Side-chain changes in a nanobody modelled against a DUF6455 protein

The target was a DUF6455 domain-containing protein from Roseobacteraceae, and the sequence used may represent only one domain of it.

Target sequence: MHDLDKLKRHAALFDEMAQLQDVDLEQAMLDGHLSIPDLDDAVLRCANCKEPRACAVWQAQQSVPVIQPPAYCQNQELFTELKEG

The site was almost entirely helical. It combined nonpolar residues, including Leu4, Leu7, Ala11, Leu25, Met29, Ile36, Leu39, Val43 and Leu44, with the charged Lys8, Asp15, Glu26 and Asp40. The binder was a nanobody (VHH), numbered sequentially rather than by an antibody convention.

Starting nanobody: QVQLVETGGGLVQAGGSLRLSCAASGNLDSMLHVGWYRQAPGKQRELVAAIILINIKVYADSVQGRFTISRDNAKNAVYLQMNSLTPEDTAVYFCNASTELFLRSSDDYDYWGQGTQVTVSS

Predicted structure:
């Protein structure tokens, strides 16, 4: 079981990363491309990231939709799949 | 410690609407997810709608398009707007909040209300 504060922090980082890429998580779920288990797994992968501070700083610097997350993002594959769907 | 109290249940004719409210004694913003479940006689408790992570809304297939979950952080409350009700929606509806990931939630990490009865007559 992960610490609640850590889970909330990484849920926020994951959600903002999706928004920066114009990935609509709710629409992806309605379309059948993203399931509830996928969301839990994504937050757990994000919680294992070693660069949460760098991620937050990077996100704050973005002013336009981005093509992909930084190389250290543990959810690169998921976001690639969601953008292709 | 969070206490949840549901209101708004009752008897309604098929095709009608009800709005359920869930008032919390603790800060719902501190929860990882909040939502509504229901349990009909002889059936297992099932998810109706939830707000998970920050603000991702999810719905059971049977209520998609008819029910809307919402949250008012200023009032520390969660709502369920139920439209186009059918007799199959008859159940006790429970408000739930949890400090754990949605699929890892359990009685150890969850807070539940006492439930409010919704009865839809034909």
């Amino acid at each position: 079981m992960h610490d609640l504060d850590k889970l909330k922090r990484h849920a926020a980082l994951f959600d903002e990363m999706a928004q920066l890429q114009d990935v609509d998580l709710e629409q992806a779920m309605l379309d059948g491309h993203l399931s509830i288990p996928d969301l839990d797994d994504a937050v757990l992968r994000c919680a294992n990231c070693k660069e949460p501070r760098a991620c937050a700083v990077w996100q704050a610097q973005q002013s336009v939709p981005v093509i992909q997350p930084p190389a250290y993002c543990q959810n690169q594959e998921l976001f690639t799949e969601l953008k292709e769907g | 410690q969070v206490q949840l109290v549901e209101t708004g249940g009752g008897l309604v004719q098929a095709g009608g609407s009800l709005r359920l409210s869930c008032a919390a004694s603790g800060n719902l913003d501190s929860m990882l997810h909040v939502g509504w479940y229901r349990q009909a006689p002889g059936k297992q408790r099932e998810l109706v709608a939830a707000i998970i992570l920050i603000n991702i809304k999810v719905y059971a297939d049977s209520v998609q398009g008819r029910f809307t979950i919402s949250r008012d952080n200023a009032k520390n409350a969660v709502y369920l707007q139920m439209n186009s009700l059918t007799p199959e929606d008859t159940a006790v509806y429970f408000c739930n909040a949890s400090t754990e990931l949605f699929l890892r939630s359990s009685d150890d990490y969850d807070y539940w209300g006492q439930g409010t009865q919704v009865t839809v007559s034909s």

All structures and outcomes reported here are a model's predictions and have not been checked by experiment. Every change was made in the nanobody, and each mutant was compared with its parent, the best design up to that point.

1. Isoleucine 56 in CDR2, which lay against Leu25 and Leu39 of the target, was changed to aspartate. The mutant ranked far lower, and the parent was kept. The model could not place it reliably, probably because a carboxylate is costly to bury between leucines.

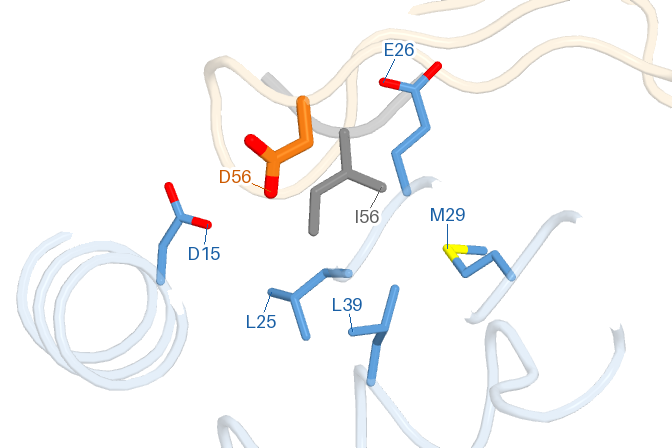
Isoleucine 56 to aspartate near target Asp15, Leu25, Glu26, Met29 and Leu39, with the old side chain gray, the new one orange and target residues blue. Each close-up shows one of several predicted models, with close polar atoms joined by dashes; the text counts only contacts that most of the models share.

2. Serine 30 in CDR1 was changed to tyrosine, and glutamate 100 in CDR3 to methionine. The serine had only grazed target Leu4 and Lys8, and the glutamate Met1 and Leu7. The pair was computed to be strongly unfavorable and was discarded. No dependable binding arrangement emerged, and the parent's slight contacts did not explain why.

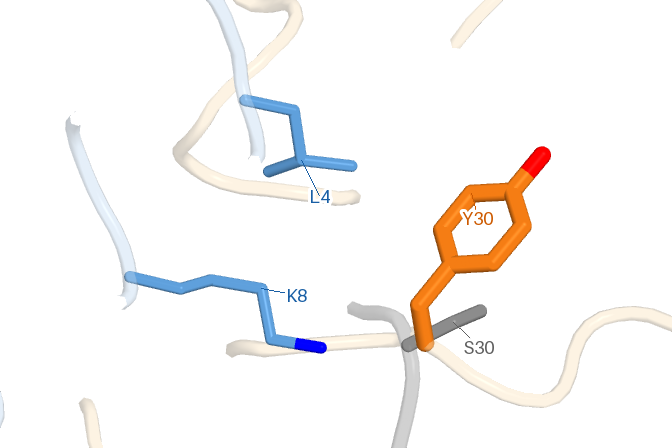
Serine 30 to tyrosine, overlaid on the parent's pose, with target Leu4 and Lys8.

3. Isoleucine 54 in CDR2, resting on target Ala11 and Ala12, was changed to leucine. The mutant ranked about level with the parent, which was retained. Leu54 touched Ala11 and Asp15, and the nanobody's Ile52 and Ile56 reached target Met29. However, its Leu32, Leu53 and Ile56 lost target Leu7, Ala11 and Leu25, respectively, so gains and losses apparently cancelled.

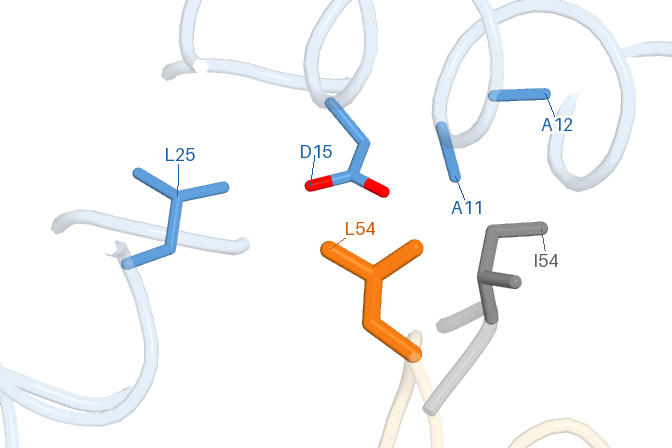
Isoleucine 54 to leucine, with target Ala11, Ala12, Asp15 and Leu25.

4. Isoleucine 52 in CDR2 was changed to proline, and leucine 101 in CDR3 to alanine. Ile52 had contacted target Leu39, while Leu101 had sat among Leu7, Asp40, Val43 and Leu44. This mutant ranked far below the parent and was dropped. Its placement was uncertain. Alanine would leave a largely nonpolar hollow unfilled and proline could distort CDR2, and either might have sufficed.

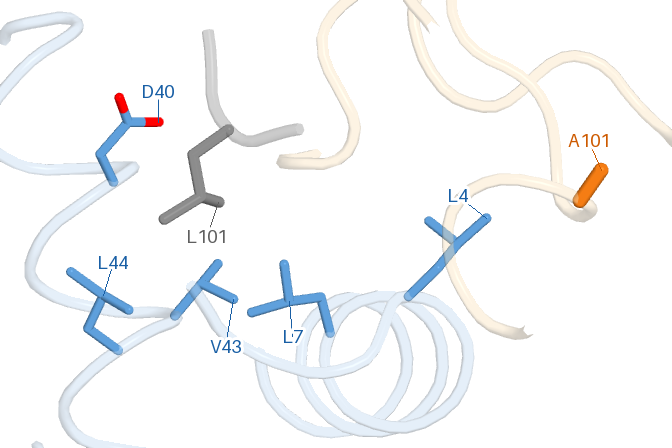
Leucine 101 to alanine, overlaid on the parent's pose, with target Leu4, Leu7, Asp40, Val43 and Leu44.

5. In CDR2, isoleucine 54 was changed to tyrosine and isoleucine 56 to leucine. The former had touched target Ala11 and Ala12, the latter Leu25 and Leu39. The result was computed to be highly unfavorable, and the parent stood. No reliable complex was predicted. The ring may have crowded the target helix, although the altered branching at 56 could also have mattered.

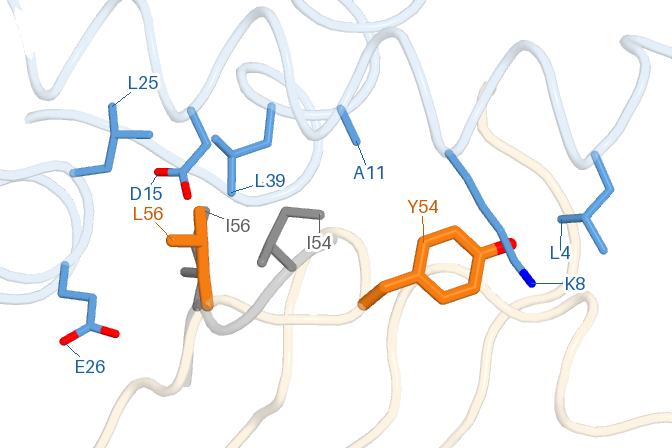
Isoleucine 54 to tyrosine and isoleucine 56 to leucine, with target residues including Ala11, Asp15, Leu25 and Leu39.

6. Lysine 57 in CDR2, whose backbone was hydrogen-bonded to target Glu26, was changed to arginine. The mutant ranked higher and became the parent. Arg57 kept the backbone bond, lay along Glu26 and formed a salt bridge with it, while the nanobody's Leu103 lost contact with target Ile36. The longer side chain and broad guanidinium group probably met the carboxylate more readily than lysine had.

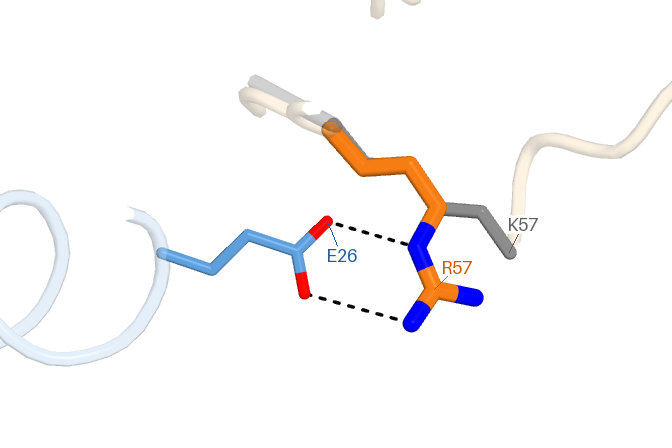
Lysine 57 to arginine, with target Glu26.

7. Isoleucine 52, against target Leu39, was changed to phenylalanine, and isoleucine 54, against Ala11 and Ala12, to threonine. The combination was computed to be favorable and was carried forward. Phe52 spanned Ala11, Leu39 and Val43, whereas Thr54 made no lasting contact. The nanobody's Asn55 gained a hydrogen bond to target Asp15, and its framework Gln64 one to the backbone of Leu30. Its Leu53 left target Leu39 and Val43, and its Ile56 left Leu39. The ring plausibly took over this nonpolar patch, but its contribution was not separated from the threonine's.

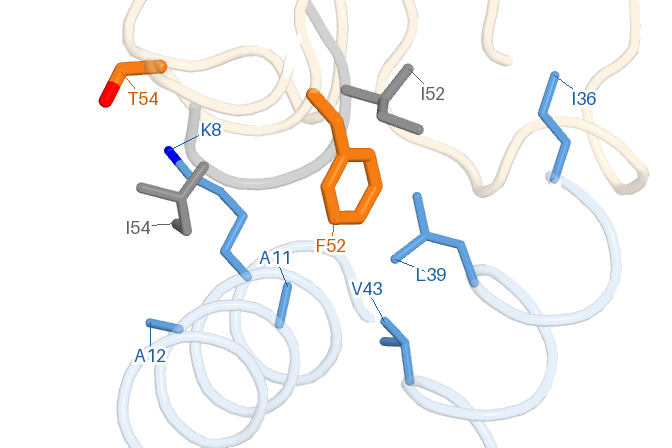
Isoleucine 52 to phenylalanine and isoleucine 54 to threonine, with target Lys8, Ala11, Ala12, Ile36, Leu39 and Val43.

8. Phenylalanine 52, covering target Ala11, Leu39 and Val43, was changed to serine, and leucine 103 in CDR3 to isoleucine. Leu103 had touched target Pro37 and bonded through its backbone to Asp40. The mutant ranked much lower and was set aside. The nanobody adopted another pose, with Ser52 hydrogen-bonded to target Asp41 and Ile103 disengaged. Removing the ring was a likely cause, though not an isolated one.

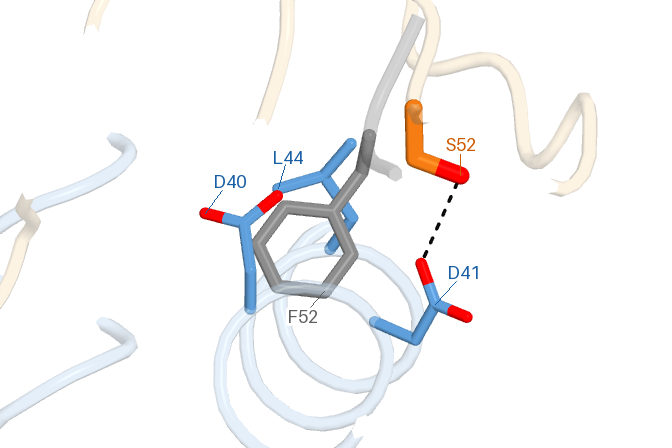
Phenylalanine 52 to serine, with the parent overlaid on the mutant's pose, near target Asp40, Asp41 and Leu44.

9. Aspartate 29 in CDR1, which made a backbone hydrogen bond with target Lys8, was changed to tryptophan. Arginine 57, paired with target Glu26, was changed to tyrosine. Together these were computed to be very unfavorable, leaving the parent in place. The nanobody sat differently, and neither ring held a steady contact. Each had replaced a charge complementary to the nearby target residue, which may account for the loss.

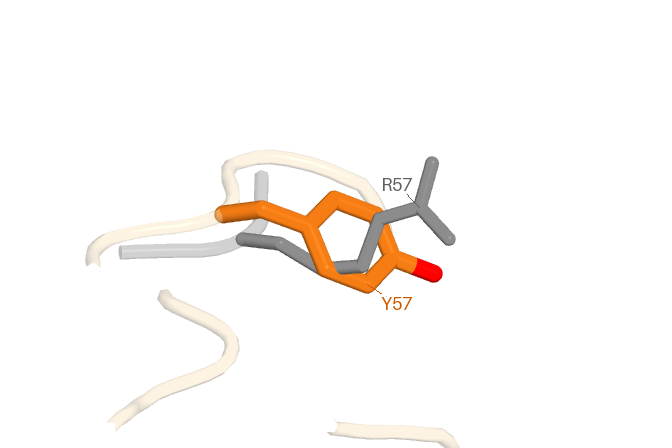
Arginine 57 to tyrosine, with the parent overlaid on the mutant's pose and no target residue near enough to be drawn.

10. Phenylalanine 102 in CDR3, which leaned on target Ile36 and bonded through its backbone to Asp40, was changed to serine. The mutant ranked far lower and was not kept. Ser102 had no stable contact, and the pose shifted. The nanobody's Phe52 lost target Ala11 and Val43 and its Gln64 lost the bond to Leu30, although its Ile56 regained Leu39. The ring therefore seemed to steady the interface well beyond its own contacts.

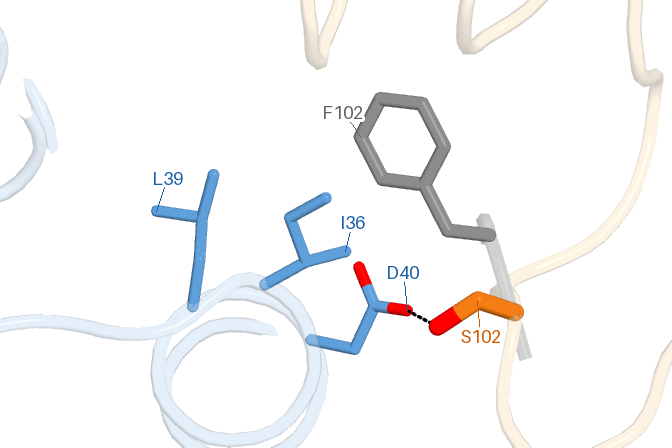
Phenylalanine 102 to serine, with target Ile36, Leu39 and Asp40.

11. Arginine 57, salt-bridged to target Glu26, was changed to isoleucine, and leucine 101, set among target Leu7, Asp40, Val43 and Leu44, to methionine. Computed to be strongly unfavorable, the pair was discarded. The model settled on no trustworthy pose. Isoleucine could not supply the salt bridge, and flexible methionine may have filled the hollow less well, but neither was tested alone.

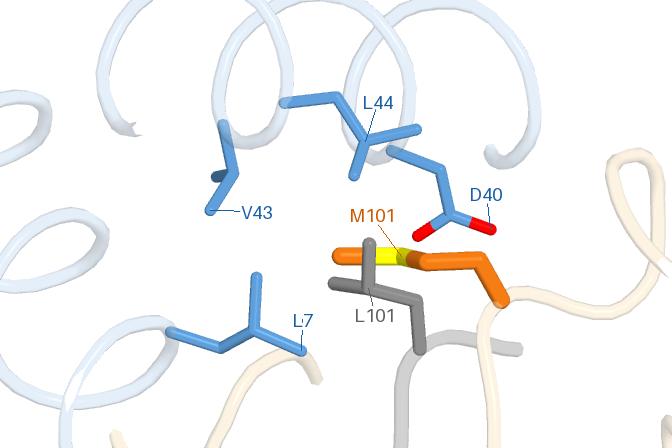
Leucine 101 to methionine, with target Leu7, Asp40, Val43 and Leu44.

12. Serine 30, at the fringe of target Leu4 and Lys8, was changed to glutamine, and threonine 99 in CDR3 to tryptophan. Thr99 had touched target Leu4 and made a backbone hydrogen bond with His2. The mutant ranked well below the parent, which remained. It could not be positioned with confidence. The indole may have been too large, although both mutants that enlarged residue 30 had now fared poorly.

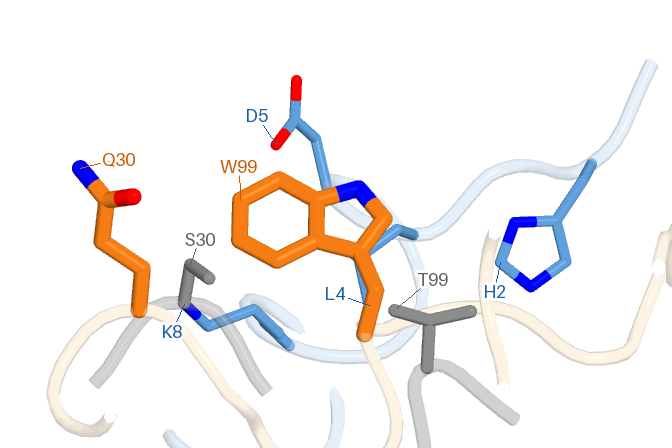
Threonine 99 to tryptophan and serine 30 to glutamine, overlaid on the parent's pose, with target His2, Leu4, Asp5 and Lys8.

13. Isoleucine 56, by now lying against target Leu25 and Glu26, was changed to threonine. This mutant ranked lower and was not adopted. Thr56 retained Leu25 but not Glu26, and the nanobody's Leu53 picked up target Asp15. Threonine preserves isoleucine's branching with less nonpolar surface, which could explain a milder penalty than aspartate had incurred.

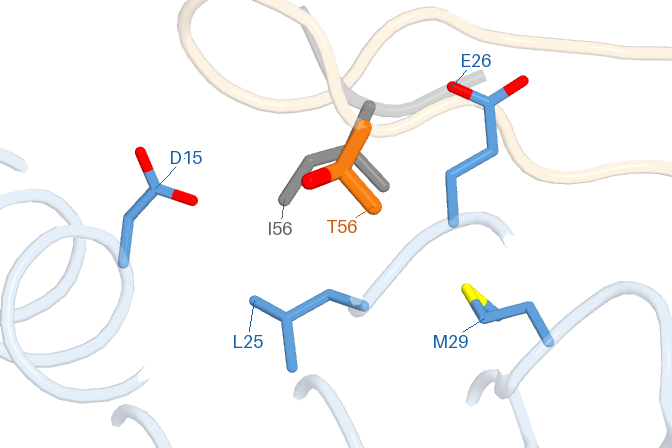
Isoleucine 56 to threonine, with target Asp15, Leu25, Glu26 and Met29.

14. Methionine 31 in CDR1, in slight contact with target Lys8, was changed to glutamine, and arginine 57, paired with target Glu26, back to lysine. The outcome was computed to be highly unfavorable, so the parent was retained. Gln31 still only brushed Lys8, and Lys57 kept just the backbone bond. Losing the salt bridge probably contributed, but the drop exceeded arginine's earlier gain, so Met31 may also have mattered.

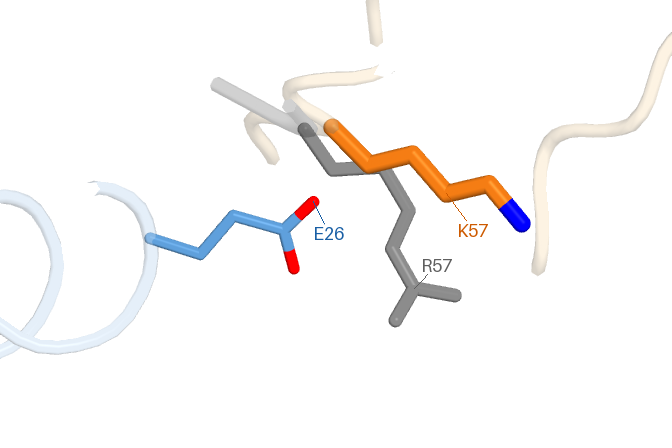
Arginine 57 to lysine, with target Glu26.

15. In CDR2, asparagine 55, hydrogen-bonded to target Asp15, was changed to histidine, and valine 58, against target Met29 and Ile36, to leucine. The mutant ranked above the parent and replaced it. Both new residues kept the same partners, so the contacts alone did not explain the gain. Leucine may have filled the nonpolar space more fully, or histidine may have suited the carboxylate better.

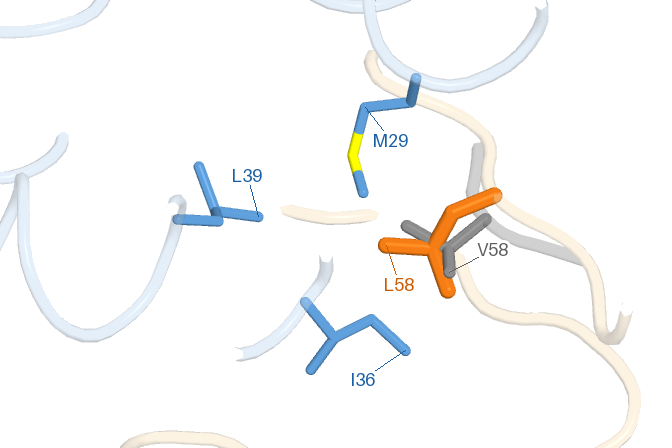
Valine 58 to leucine, with target Met29, Ile36 and Leu39.

16. Leucine 53 in CDR2, lying along target Lys8, Ala11 and Asp15, was changed to isoleucine, and histidine 55, bonded to Asp15, to glycine. The pair was computed to be very unfavorable and was dropped. The predicted placement was unreliable. Glycine removed the hydrogen-bonding side chain and may have loosened the loop, while isoleucine may have fitted the helix poorly.

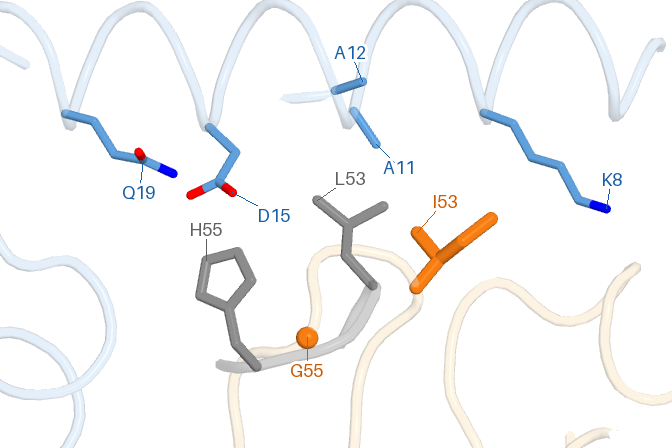
Leucine 53 to isoleucine and histidine 55 to glycine, with target Lys8, Ala11, Ala12, Asp15 and Gln19.

17. Leucine 53, against target Lys8, Ala11 and Asp15, was again changed to isoleucine, this time with glutamate 100 to proline. Glu100 had only skimmed target His2 and Leu7. The mutant ranked far lower, and the parent was kept. In a shifted pose, Ile53 touched target Leu7, Lys8, Ala11 and Val43, and Pro100 touched Leu44. The nanobody's Leu32 reached target Asp40 and Leu44, and its His33 bonded to Asp40. Its Asp29, Phe52 and His55, however, lost target Lys8, Ala11 and Asp15, respectively. Branching nearer the backbone at 53 or a stiffened CDR3 could have displaced the loops.

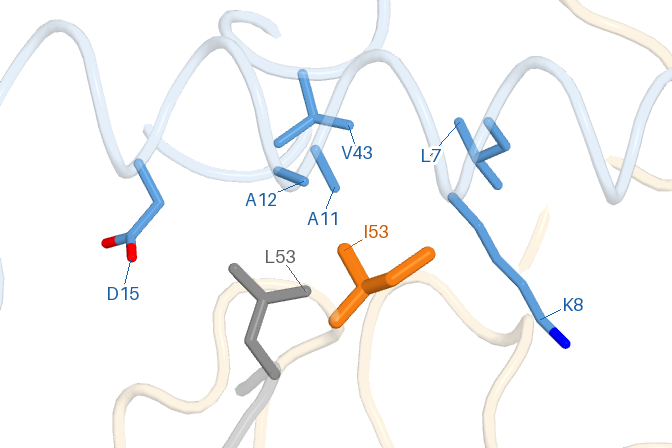
Leucine 53 to isoleucine, with target Leu7, Lys8, Ala11, Ala12, Asp15 and Val43.

The best design overall was mutant 15, which ranked far higher than the starting nanobody and had a confidently predicted interface. It carried isoleucine 52 to phenylalanine, isoleucine 54 to threonine, asparagine 55 to histidine, lysine 57 to arginine and valine 58 to leucine, all in CDR2.

Final nanobody: QVQLVETGGGLVQAGGSLRLSCAASGNLDSMLHVGWYRQAPGKQRELVAAIFLTHIRLYADSVQGRFTISRDNAKNAVYLQMNSLTPEDTAVYFCNASTELFLRSSDDYDYWGQGTQVTVSS

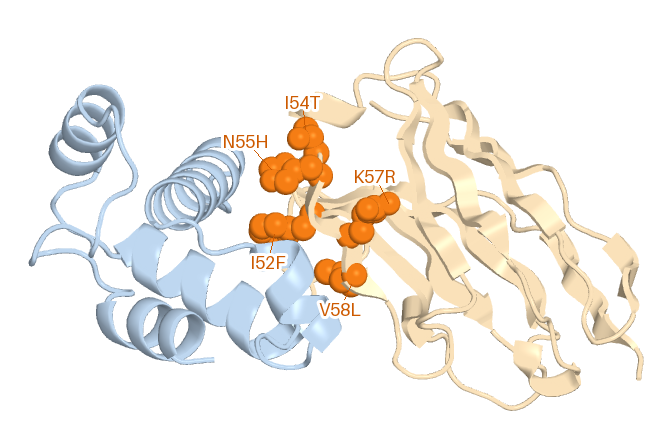
The final complex, with the target pale blue, the nanobody pale orange and the side chains that differ from the start as orange spheres.

The predictions favored a binder that covered the target's nonpolar helical surface with CDR2 and CDR3 and paired with the acidic residues around it. Single changes gave the clearest evidence, supporting arginine at nanobody position 57 for target Glu26, nonpolar isoleucine at 56 for Leu25, and a phenylalanine ring at 102 for Ile36. Paired changes suggested an aromatic residue at 52 over target Ala11, Leu39 and Val43, and a hydrogen-bonding side chain at 55 for Asp15. They also pointed to leucine at 53 along the Ala11 helix, at 58 against Met29 and Ile36, and at 101 among Leu7, Val43 and Leu44. Backbone hydrogen bonds from CDR3 to target Asp40 completed this face, while nanobody position 54 needed no steady contact.

The predictions disfavored polar or charged residues at nanobody position 56 and serine in place of either interface phenylalanine. With less certainty, because the changes came in pairs, they also argued against uncharged residues at 57, isoleucine at 53, proline at 52 or 100, and larger side chains at 30 or 99.